# A minibinder against a DUF6883 domain

The surface this binder covers is a stretch of β-strands with helices on one side and loops on the other. The strands offer small and hydrophobic side chains, while tyrosines and lysines line the edges. It belongs to a DUF6883 domain-containing protein from Bacillota.

The target sequence is MGGRGSASGKKAHLPNYKNAVIDTHGKFKNYLLNPTKSAGKADFFNSIGYNMRNYKTFERDIRSGLKNNPAIVYKTNKYGHTAYSVDMELGINKKKNVITGWQIDNGEKKPRFITAYPKKKGGK

The binder, a three-helix protein of 67 residues, starts as SLKKAQKKLKKEIKAILKLADKGKIKKARKKFDKAMKVYQDLSEKAKKIEPEVIDLYMEATITLNNQ

Modelled complex:
Amino acid sequence: MGGRGSASGKKAHLPNYKNAVIDTHGKFKNYLLNPTKSAGKADFFNSIGYNMRNYKTFERDIRSGLKNNPAIVYKTNKYGHTAYSVDMELGINKKKNVITGWQIDNGEKKPRFITAYPKKKGGK
Amino acid sequence: SLKKAQKKLKKEIKAILKLADKGKIKKARKKFDKAMKVYQDLSEKAKKIEPEVIDLYMEATITLNNQ
């Protein structure tokens, strides 16, 4: 048994994370960081320093997070693709825990970015 | 229509996530199982799924389909 963390069953990185596909204009600039379109998520990301003007920094920080953090794999259903989450710290002036969601489509090798949102404290 | 179906699914997934936020995980999962079938059917029929629908579906997947 490992010390502070698990010594067995260690989580791997997002498969093929170096080649992860991100639609940075569509997903970041025009959606997650756009306060009128983001299902409320833009307020959070704005609060930690990301906005429509620095979306490339948001991408850089997320890609660094993929390098530095393990992934969790999820089954979605019999029709589905493989979903992954990667928890990471993001922020310009202050850091917050963010869950990023990725998908490797059935038959594909590269994960693609789906979404990001703040990790909730206290859980459910 | 496919546009109308996506709008309905978006609303349903938001409600599912609210249930999960309230700790009603079992009820949220049962509703999400049904939403998964609707999503897969839409993804087969529609040329494009709206980004917000995809976003919410992934968030619900991560929240409710614990490994």
């Amino acid at each position: 048994m490992g010390g502070r963390g698990s010594a067995s069953g260690k989580k791997a990185h997002l498969p093929n994370y170096k080649n992860a596909v991100i639609d940075t204009h569509g997903k970041f600039k025009n959606y997650l960081l756009n306060p009128t379109k983001s299902a409320g998520k833009a307020d959070f990301f704005n609060s930690i320093g990301y906005n429509m003007r620095n979306y490339k920094t948001f991408e850089r920080d997320i890609r660094s997070g993929l390098k530095n953090n393990p992934a969790i794999v999820y089954k979605t259903n019999k029709y589905g693709h493989t979903a992954y989450s990667v928890d990471m710290e993001l922020g310009i002036n202050k850091k917050k825990n963010v869950i990023t969601g990725w998908q490797i489509d059935n038959g594909e090798k590269k994960p693609r970015f789906i979404t990001a949102y703040p990790k909730k404290k206290g859980g459910k | 229509s496919l546009k109308k179906a996506q709008k309905k699914l978006k609303k349903e997934i938001k409600a599912i996530l609210k249930l999960a936020d309230k700790g009603k995980i079992k009820k949220a999962r049962k509703k999400f199982d049904k939403a998964m079938k609707v999503y897969q059917d839409l993804s087969e029929k529609a040329k494009k799924i709206e980004p917000e629908v995809i976003d919410l579906y992934m968030e619900a997947t991560i929240t409710l389909n614990n490994q």

Binder helix 3 lies across the strands, with M58 and I62 against the target and D55 and E59 making polar contacts nearby. Binder helix 2 reaches the loop carrying target Y79. All structures and binding changes here come from computation, with nothing measured at the bench. Each design mutates the current lead, the best binder so far, and is compared with it.

## Along helix 3

What happens with N65→E, near the end of helix 3? Predicted binding stays about the same. The asparagine only grazes target Y74 and T76, and the longer glutamate rests against Y74. Its charge finds no partner, which may explain the lack of gain. The starting design remains the current lead.

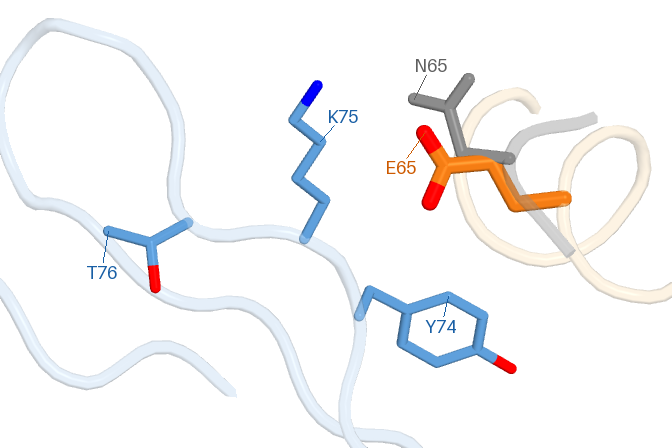
N65→E beside target Y74, K75 and T76, with the old side chain in gray, the new one in orange and target residues in blue. Throughout, dashed lines are the polar contacts of just the one model drawn; only those that persist from model to model count as bonds in the text.

How does the binder respond to I25→M in helix 2 together with E52→N in helix 3? Again, the prediction hardly moves. I25 brushes target K124 and E52 brushes target Y31, while neither replacement keeps a steady contact. Binder Q40 also leaves target Y79. These contacts seem to contribute little at this stage, and neither mutation is kept.

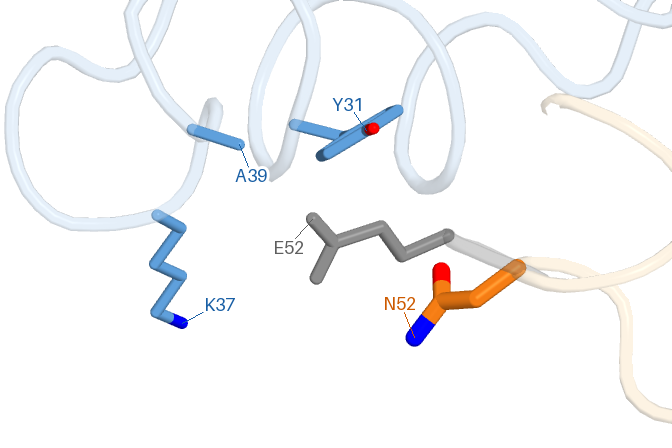
E52→N with target Y31, K37 and A39.

What about T61→I in helix 3, paired with N66→D just beyond it? This design is predicted to strengthen binding and becomes the current lead. T61 lies against target T76, whereas isoleucine meets target Y74, plausibly a good match between a hydrocarbon side chain and an aromatic ring. N66 skims Y74, and D66 has no steady contact. The gain comes despite binder E59 losing its salt bridge to target K41, and it cannot be assigned to either mutation alone.

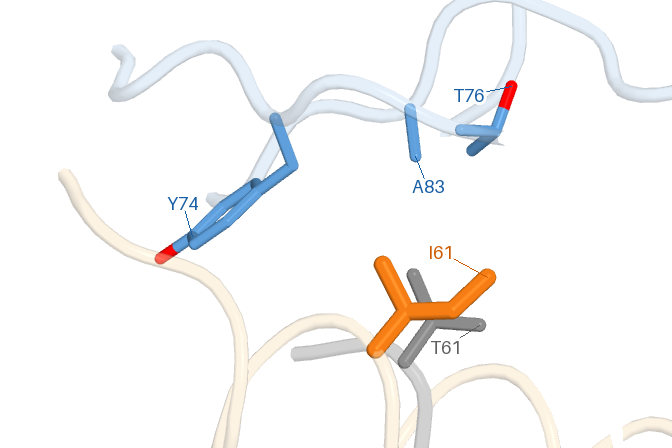
T61→I among target Y74, T76 and A83.

What does E59→L do in the middle of helix 3? It is predicted to weaken binding sharply and is discarded. Both side chains lie against target Y117. Elsewhere, binder D55 gains a salt bridge to target K41, and binder D21 loses one to target K120. The contacts explain little of so large a drop, though an acid may simply suit this lysine-rich neighborhood better than a hydrophobe.

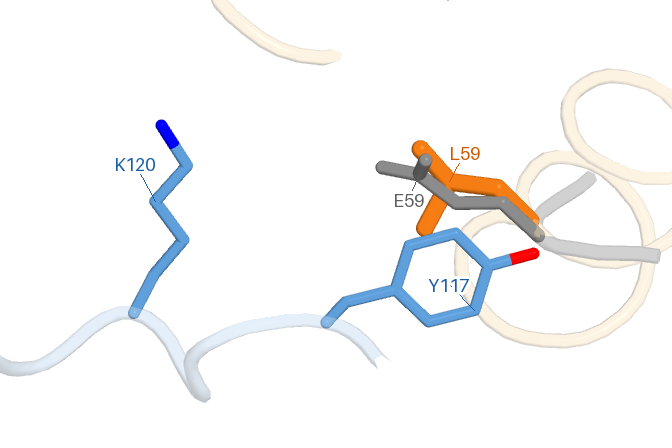
E59→L near target Y117 and K120.

How does N65→Q fare at the end of the same helix? Binding is predicted to strengthen, and Q65 joins the current lead. Asparagine now rests on target Y74, but glutamine, one carbon longer, hydrogen-bonds to the backbone of target K75. Binder I62 also gains contact with target Y117. Reach combined with a hydrogen-bond donor may be what counts, since the glutamate tried earlier has the length but cannot normally donate.

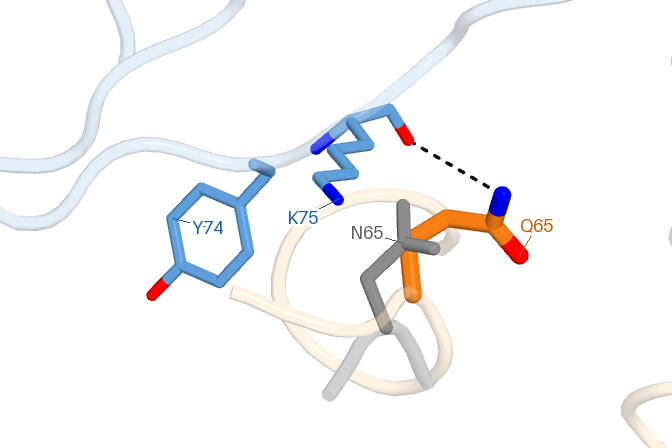
N65→Q next to target Y74 and K75.

## Helix 2 and the middle and ends of helix 3

What follows from reversing a charge on helix 2 with K37→D? The design is predicted to strengthen binding and takes over as the current lead. Lysine lies against target Y79, while aspartate forms a salt bridge with target K78. Its neighbors engage too: binder Q40 meets target N77, and binder D41 pairs with K78 and hydrogen-bonds to Y79. Replacing a positive charge with a negative one probably lets the helix settle against this basic loop.

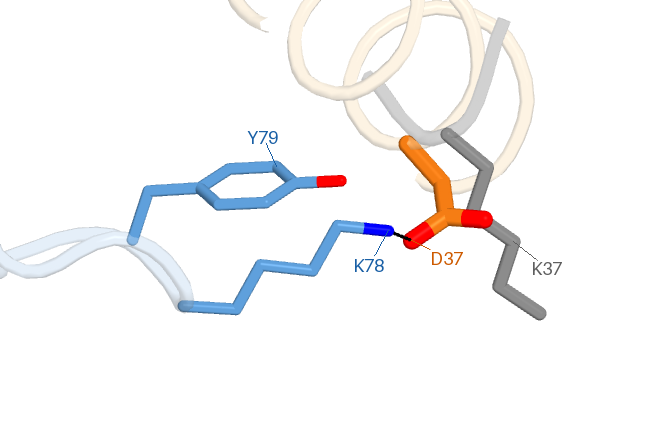
K37→D beside target K78 and Y79.

Back on helix 3, what is the effect of E59→M? Predicted binding weakens greatly, so glutamate stays. In the current lead, E59 both touches target Y117 and forms a salt bridge with target K120. Methionine keeps only the tyrosine contact. Helix 2 also loses the links from D41 to target K78 and from E44 to target H81. As with leucine, nonpolar contact appears to be a poor substitute for the acid.

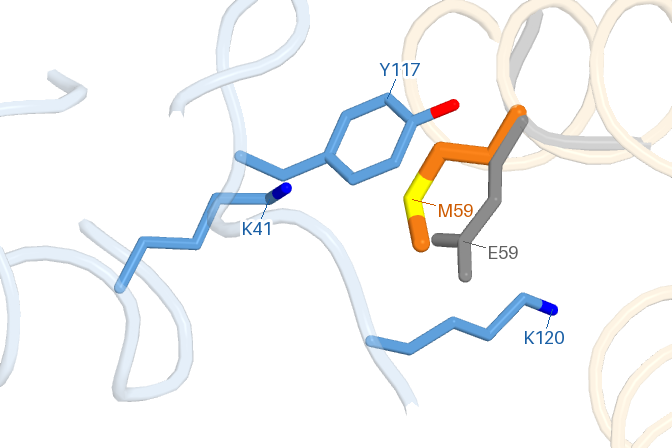
E59→M with target K41, Y117 and K120.

Does D66→S, in the binder's tail, make a difference? Binding is predicted to be essentially unchanged. D66 has by now come to rest on target Y74, and the smaller serine has no lasting contact. That touch therefore seems dispensable, although the current lead retains D66.

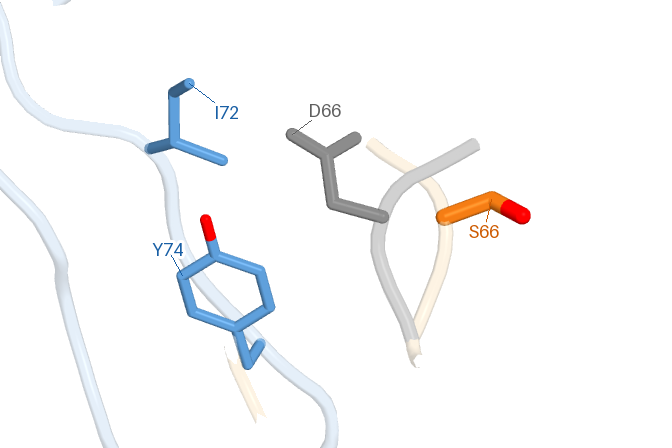
D66→S near target I72 and Y74.

What happens when helix 2 takes both Q40→L and E44→R? A large weakening of binding is predicted, and the pair is dropped. Leucine keeps the glutamine's contacts with target N77 and Y79 and adds K78. Arginine still touches Y79 but lacks the glutamate's hydrogen bond to target H81. That loss, along with a positive charge near a basic loop, could be responsible, though the two mutations cannot be separated.

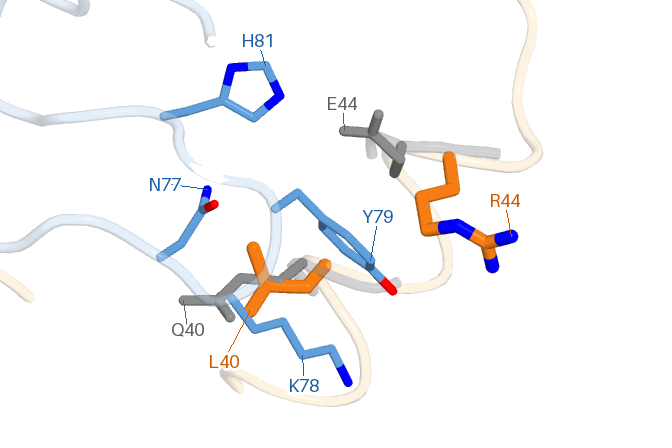
Q40→L and E44→R against target N77, K78, Y79 and H81.

And if E44→R comes with E52→Y on helix 3 instead? This design is also predicted to weaken binding severely and is set aside. In the current lead, E44 contacts target Y79 and H81, and E52 lies against target A39. The mutant cannot be placed reliably on the target, so its contacts are unknown. Arginine is common to both of these designs, which makes it a suspect without proving it the cause.

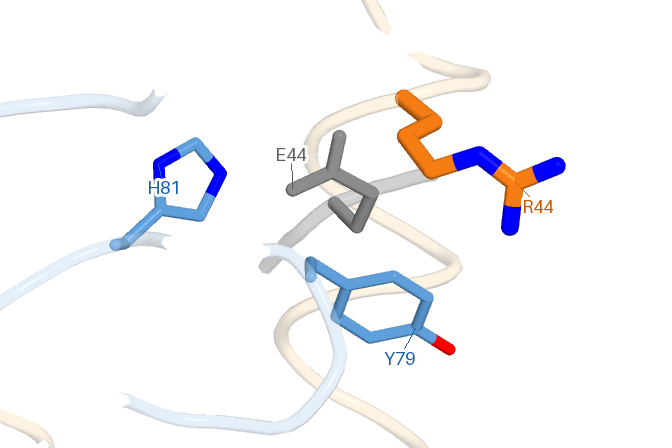
E44→R with target Y79 and H81.

How does the interface take a charge reversal on helix 3, E59→R? The prediction is weaker binding, and the current lead stands. Arginine keeps the contact with target Y117, but gives up the salt bridge to K120 and sits near the like charge of K41. Binder D55 pairs with that lysine, while helix 2 trades its Q40 contact with target N77 and its D41 links for new contacts through M36 and D37. Losing the acid is again a likely cause, though the contacts do not show why arginine costs less than leucine or methionine.

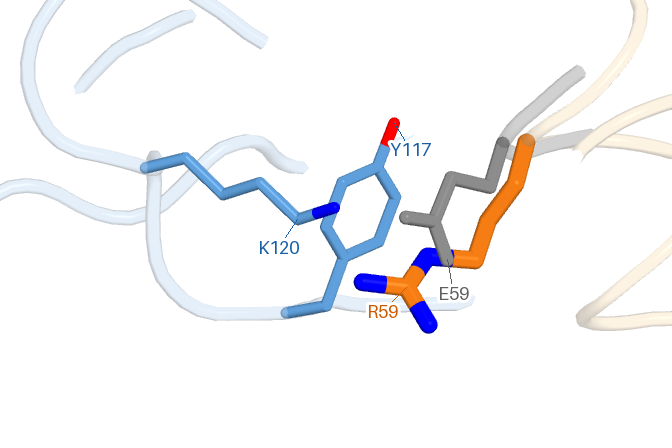
E59→R beside target Y117 and K120.

What does E44→P do on its own in helix 2? It is predicted to weaken binding and is not kept. Proline still touches target Y79 but cannot make the hydrogen bond to H81, and a new backbone hydrogen bond from binder I62 to target K124 does not compensate. Proline can also distort a helix, so the missing side-chain bond may be only part of the cost.

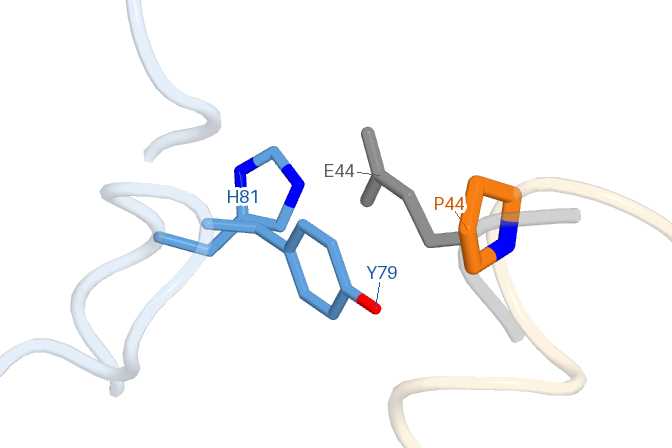
E44→P near target Y79 and H81.

## The target's strands and their borders

What comes of I62→K, late in helix 3? Binding is predicted to weaken, so isoleucine remains. I62 nestles among target Y74, S85, I99 and Y117. Lysine keeps I99 and reaches target D87 for a salt bridge, but also approaches the positive K119. The binder shifts, bringing its R29 and F32 onto target Y74 while losing the D21 and D41 salt bridges and the contact between E44 and target Y79. A new ion pair apparently does not repay the loss of a snug hydrophobic fit.

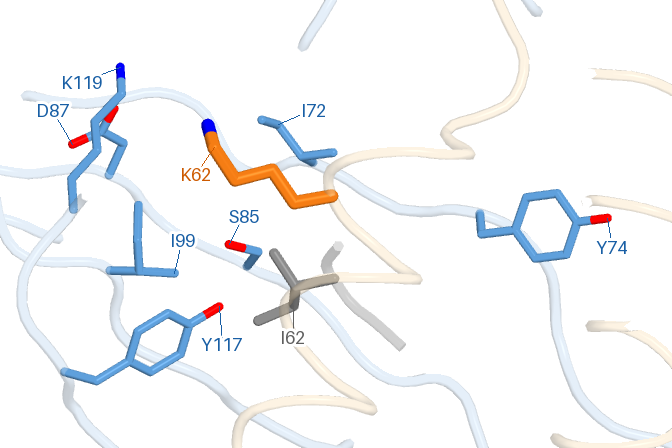
I62→K among target I72, Y74, S85, D87, I99, Y117 and K119.

What is the result of P51→G at the start of helix 3? Weaker binding is predicted, and proline stays. Its ring lies against target Y31, whereas glycine offers that tyrosine a backbone hydrogen bond. Binder D55 also gains a salt bridge to target K41. The proline's nonpolar surface and rigidity may be worth more than these polar additions.

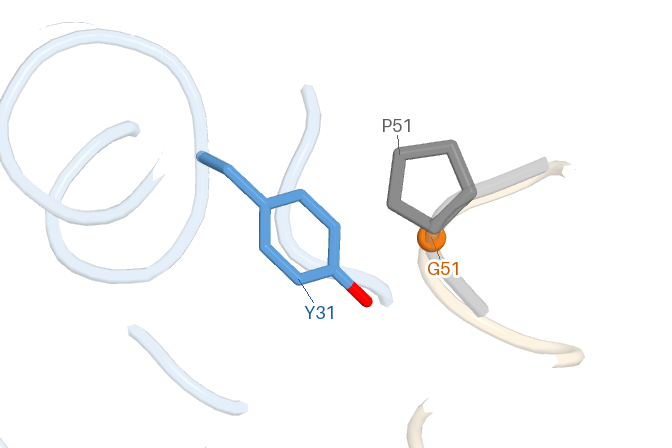
P51→G beside target Y31.

How do E44→D in helix 2 and D66→I in the tail work together? They are predicted to weaken binding, and neither is carried forward. The shorter acid hydrogen-bonds to target Y79 instead of H81. Residue 66 exchanges its contact with target Y74 for a backbone-to-backbone bond with K75, and binder Y57 and Q67 also engage that stretch. Meanwhile, binder D41 loses target K78 and Y79, and binder I62 loses target Y117. Those losses may outweigh the gains, but neither mutation can be singled out.

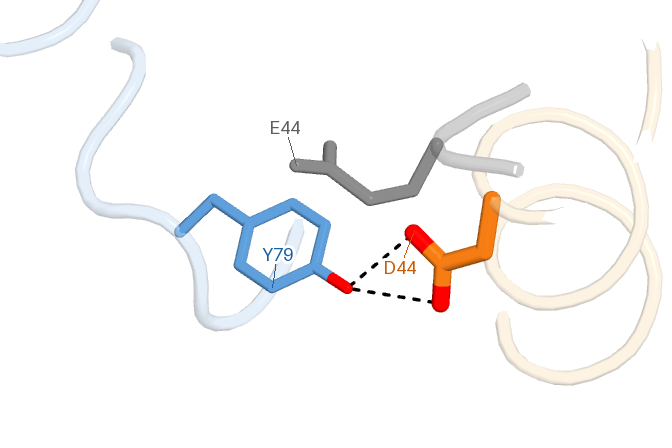
E44→D near target Y79, with the previous binder overlaid on the new pose.

What does one extra carbon do in D55→E, on helix 3? Predicted binding falls steeply, and the mutation is rejected. Aspartate hydrogen-bonds to target Y31 and T115 and lies against K41. Glutamate keeps the Y31 bond, touches I114 and gains a salt bridge to target K27, but loses the T115 bond and the K41 contact. Binder D41 and E44 also lose their polar links. With the charge unchanged, length is the likely problem.

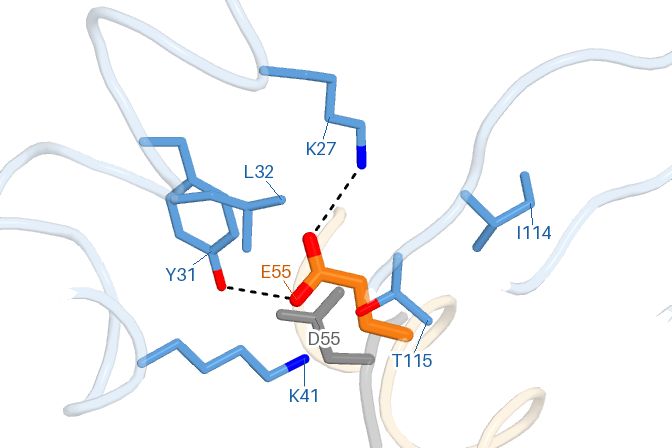
D55→E among target K27, Y31, L32, K41, I114 and T115.

What about exchanging one hydrophobe for another with M58→L, at the center of helix 3? This is predicted to weaken binding drastically, so methionine is retained. M58 fits against target A83, G101, I114 and T115. The leucine design yields no trustworthy pose, leaving the reason uncertain. A slim, flexible methionine may settle over the small alanine and glycine in a way that branched leucine cannot.

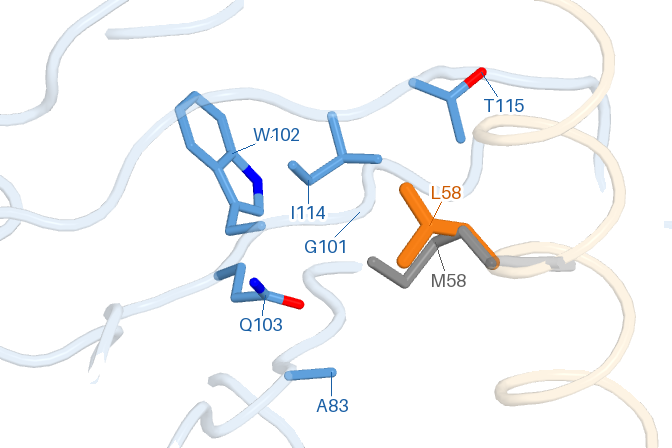
M58→L overlaid on the earlier design's pose, with target A83, G101, W102, Q103, I114 and T115.

How does E59→I turn out, one residue along? It is predicted to weaken binding, leaving the current lead in place. Isoleucine touches target Y117 but cannot pair with K120. Binder D37 gains a hydrogen bond to target Y79, while binder Q40 loses target N77 and binder D41 loses K78 and Y79. Every replacement at position 59 keeps the tyrosine contact, which suggests that the negative charge is what sets glutamate apart.

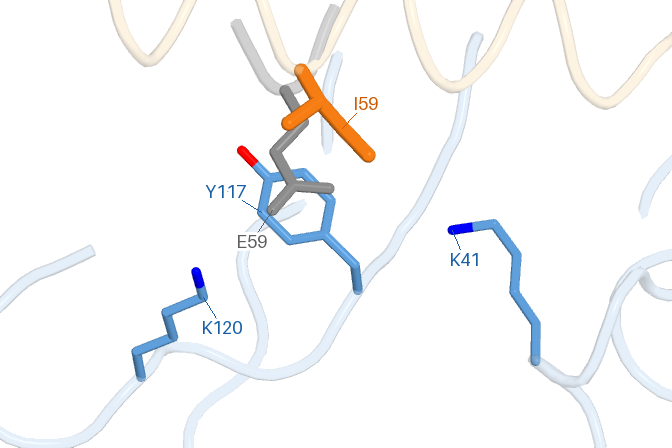
E59→I with target K41, Y117 and K120.

## The whole interface

The best design overall carries K37→D, T61→I, N65→Q and N66→D. It is predicted to bind far more strongly than the starting design, and its modelled interface is a confident one.

Its sequence is SLKKAQKKLKKEIKAILKLADKGKIKKARKKFDKAMDVYQDLSEKAKKIEPEVIDLYMEAIITLQDQ

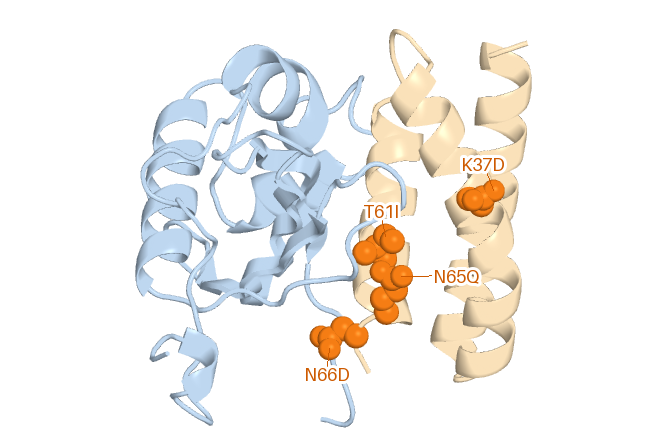
The final complex, with the target in pale blue, the binder in pale orange and the side chains that differ from the start as orange spheres.

On the target's strands, the predictions favor a closely fitted hydrophobic center: binder M58 over target A83, G101, I114 and T115, and binder I62 between target Y74, S85, I99 and Y117. Binder I61 also covers Y74, although its benefit is seen only alongside D66. At the ends of helix 3, they favor proline at 51 against target Y31 and glutamine at 65 over asparagine. Position 66 tolerates serine.

Around this center, the predictions favor acids facing the target's lysines and hydrogen-bonding groups. Binder D37 and D41 meet target K78, binder E44 reaches target H81, and binder E59 and D21 pair with target K120. Position 55 prefers the short aspartate, which bonds to target Y31 and T115.

The changes to avoid, by these predictions, are positive charges at binder positions 37, 59, 62 and probably 44, hydrophobes at 59, proline at 44 and glycine at 51. Even conservative swaps need care, since glutamate at 55 and leucine at 58 are both predicted to cost a great deal of binding.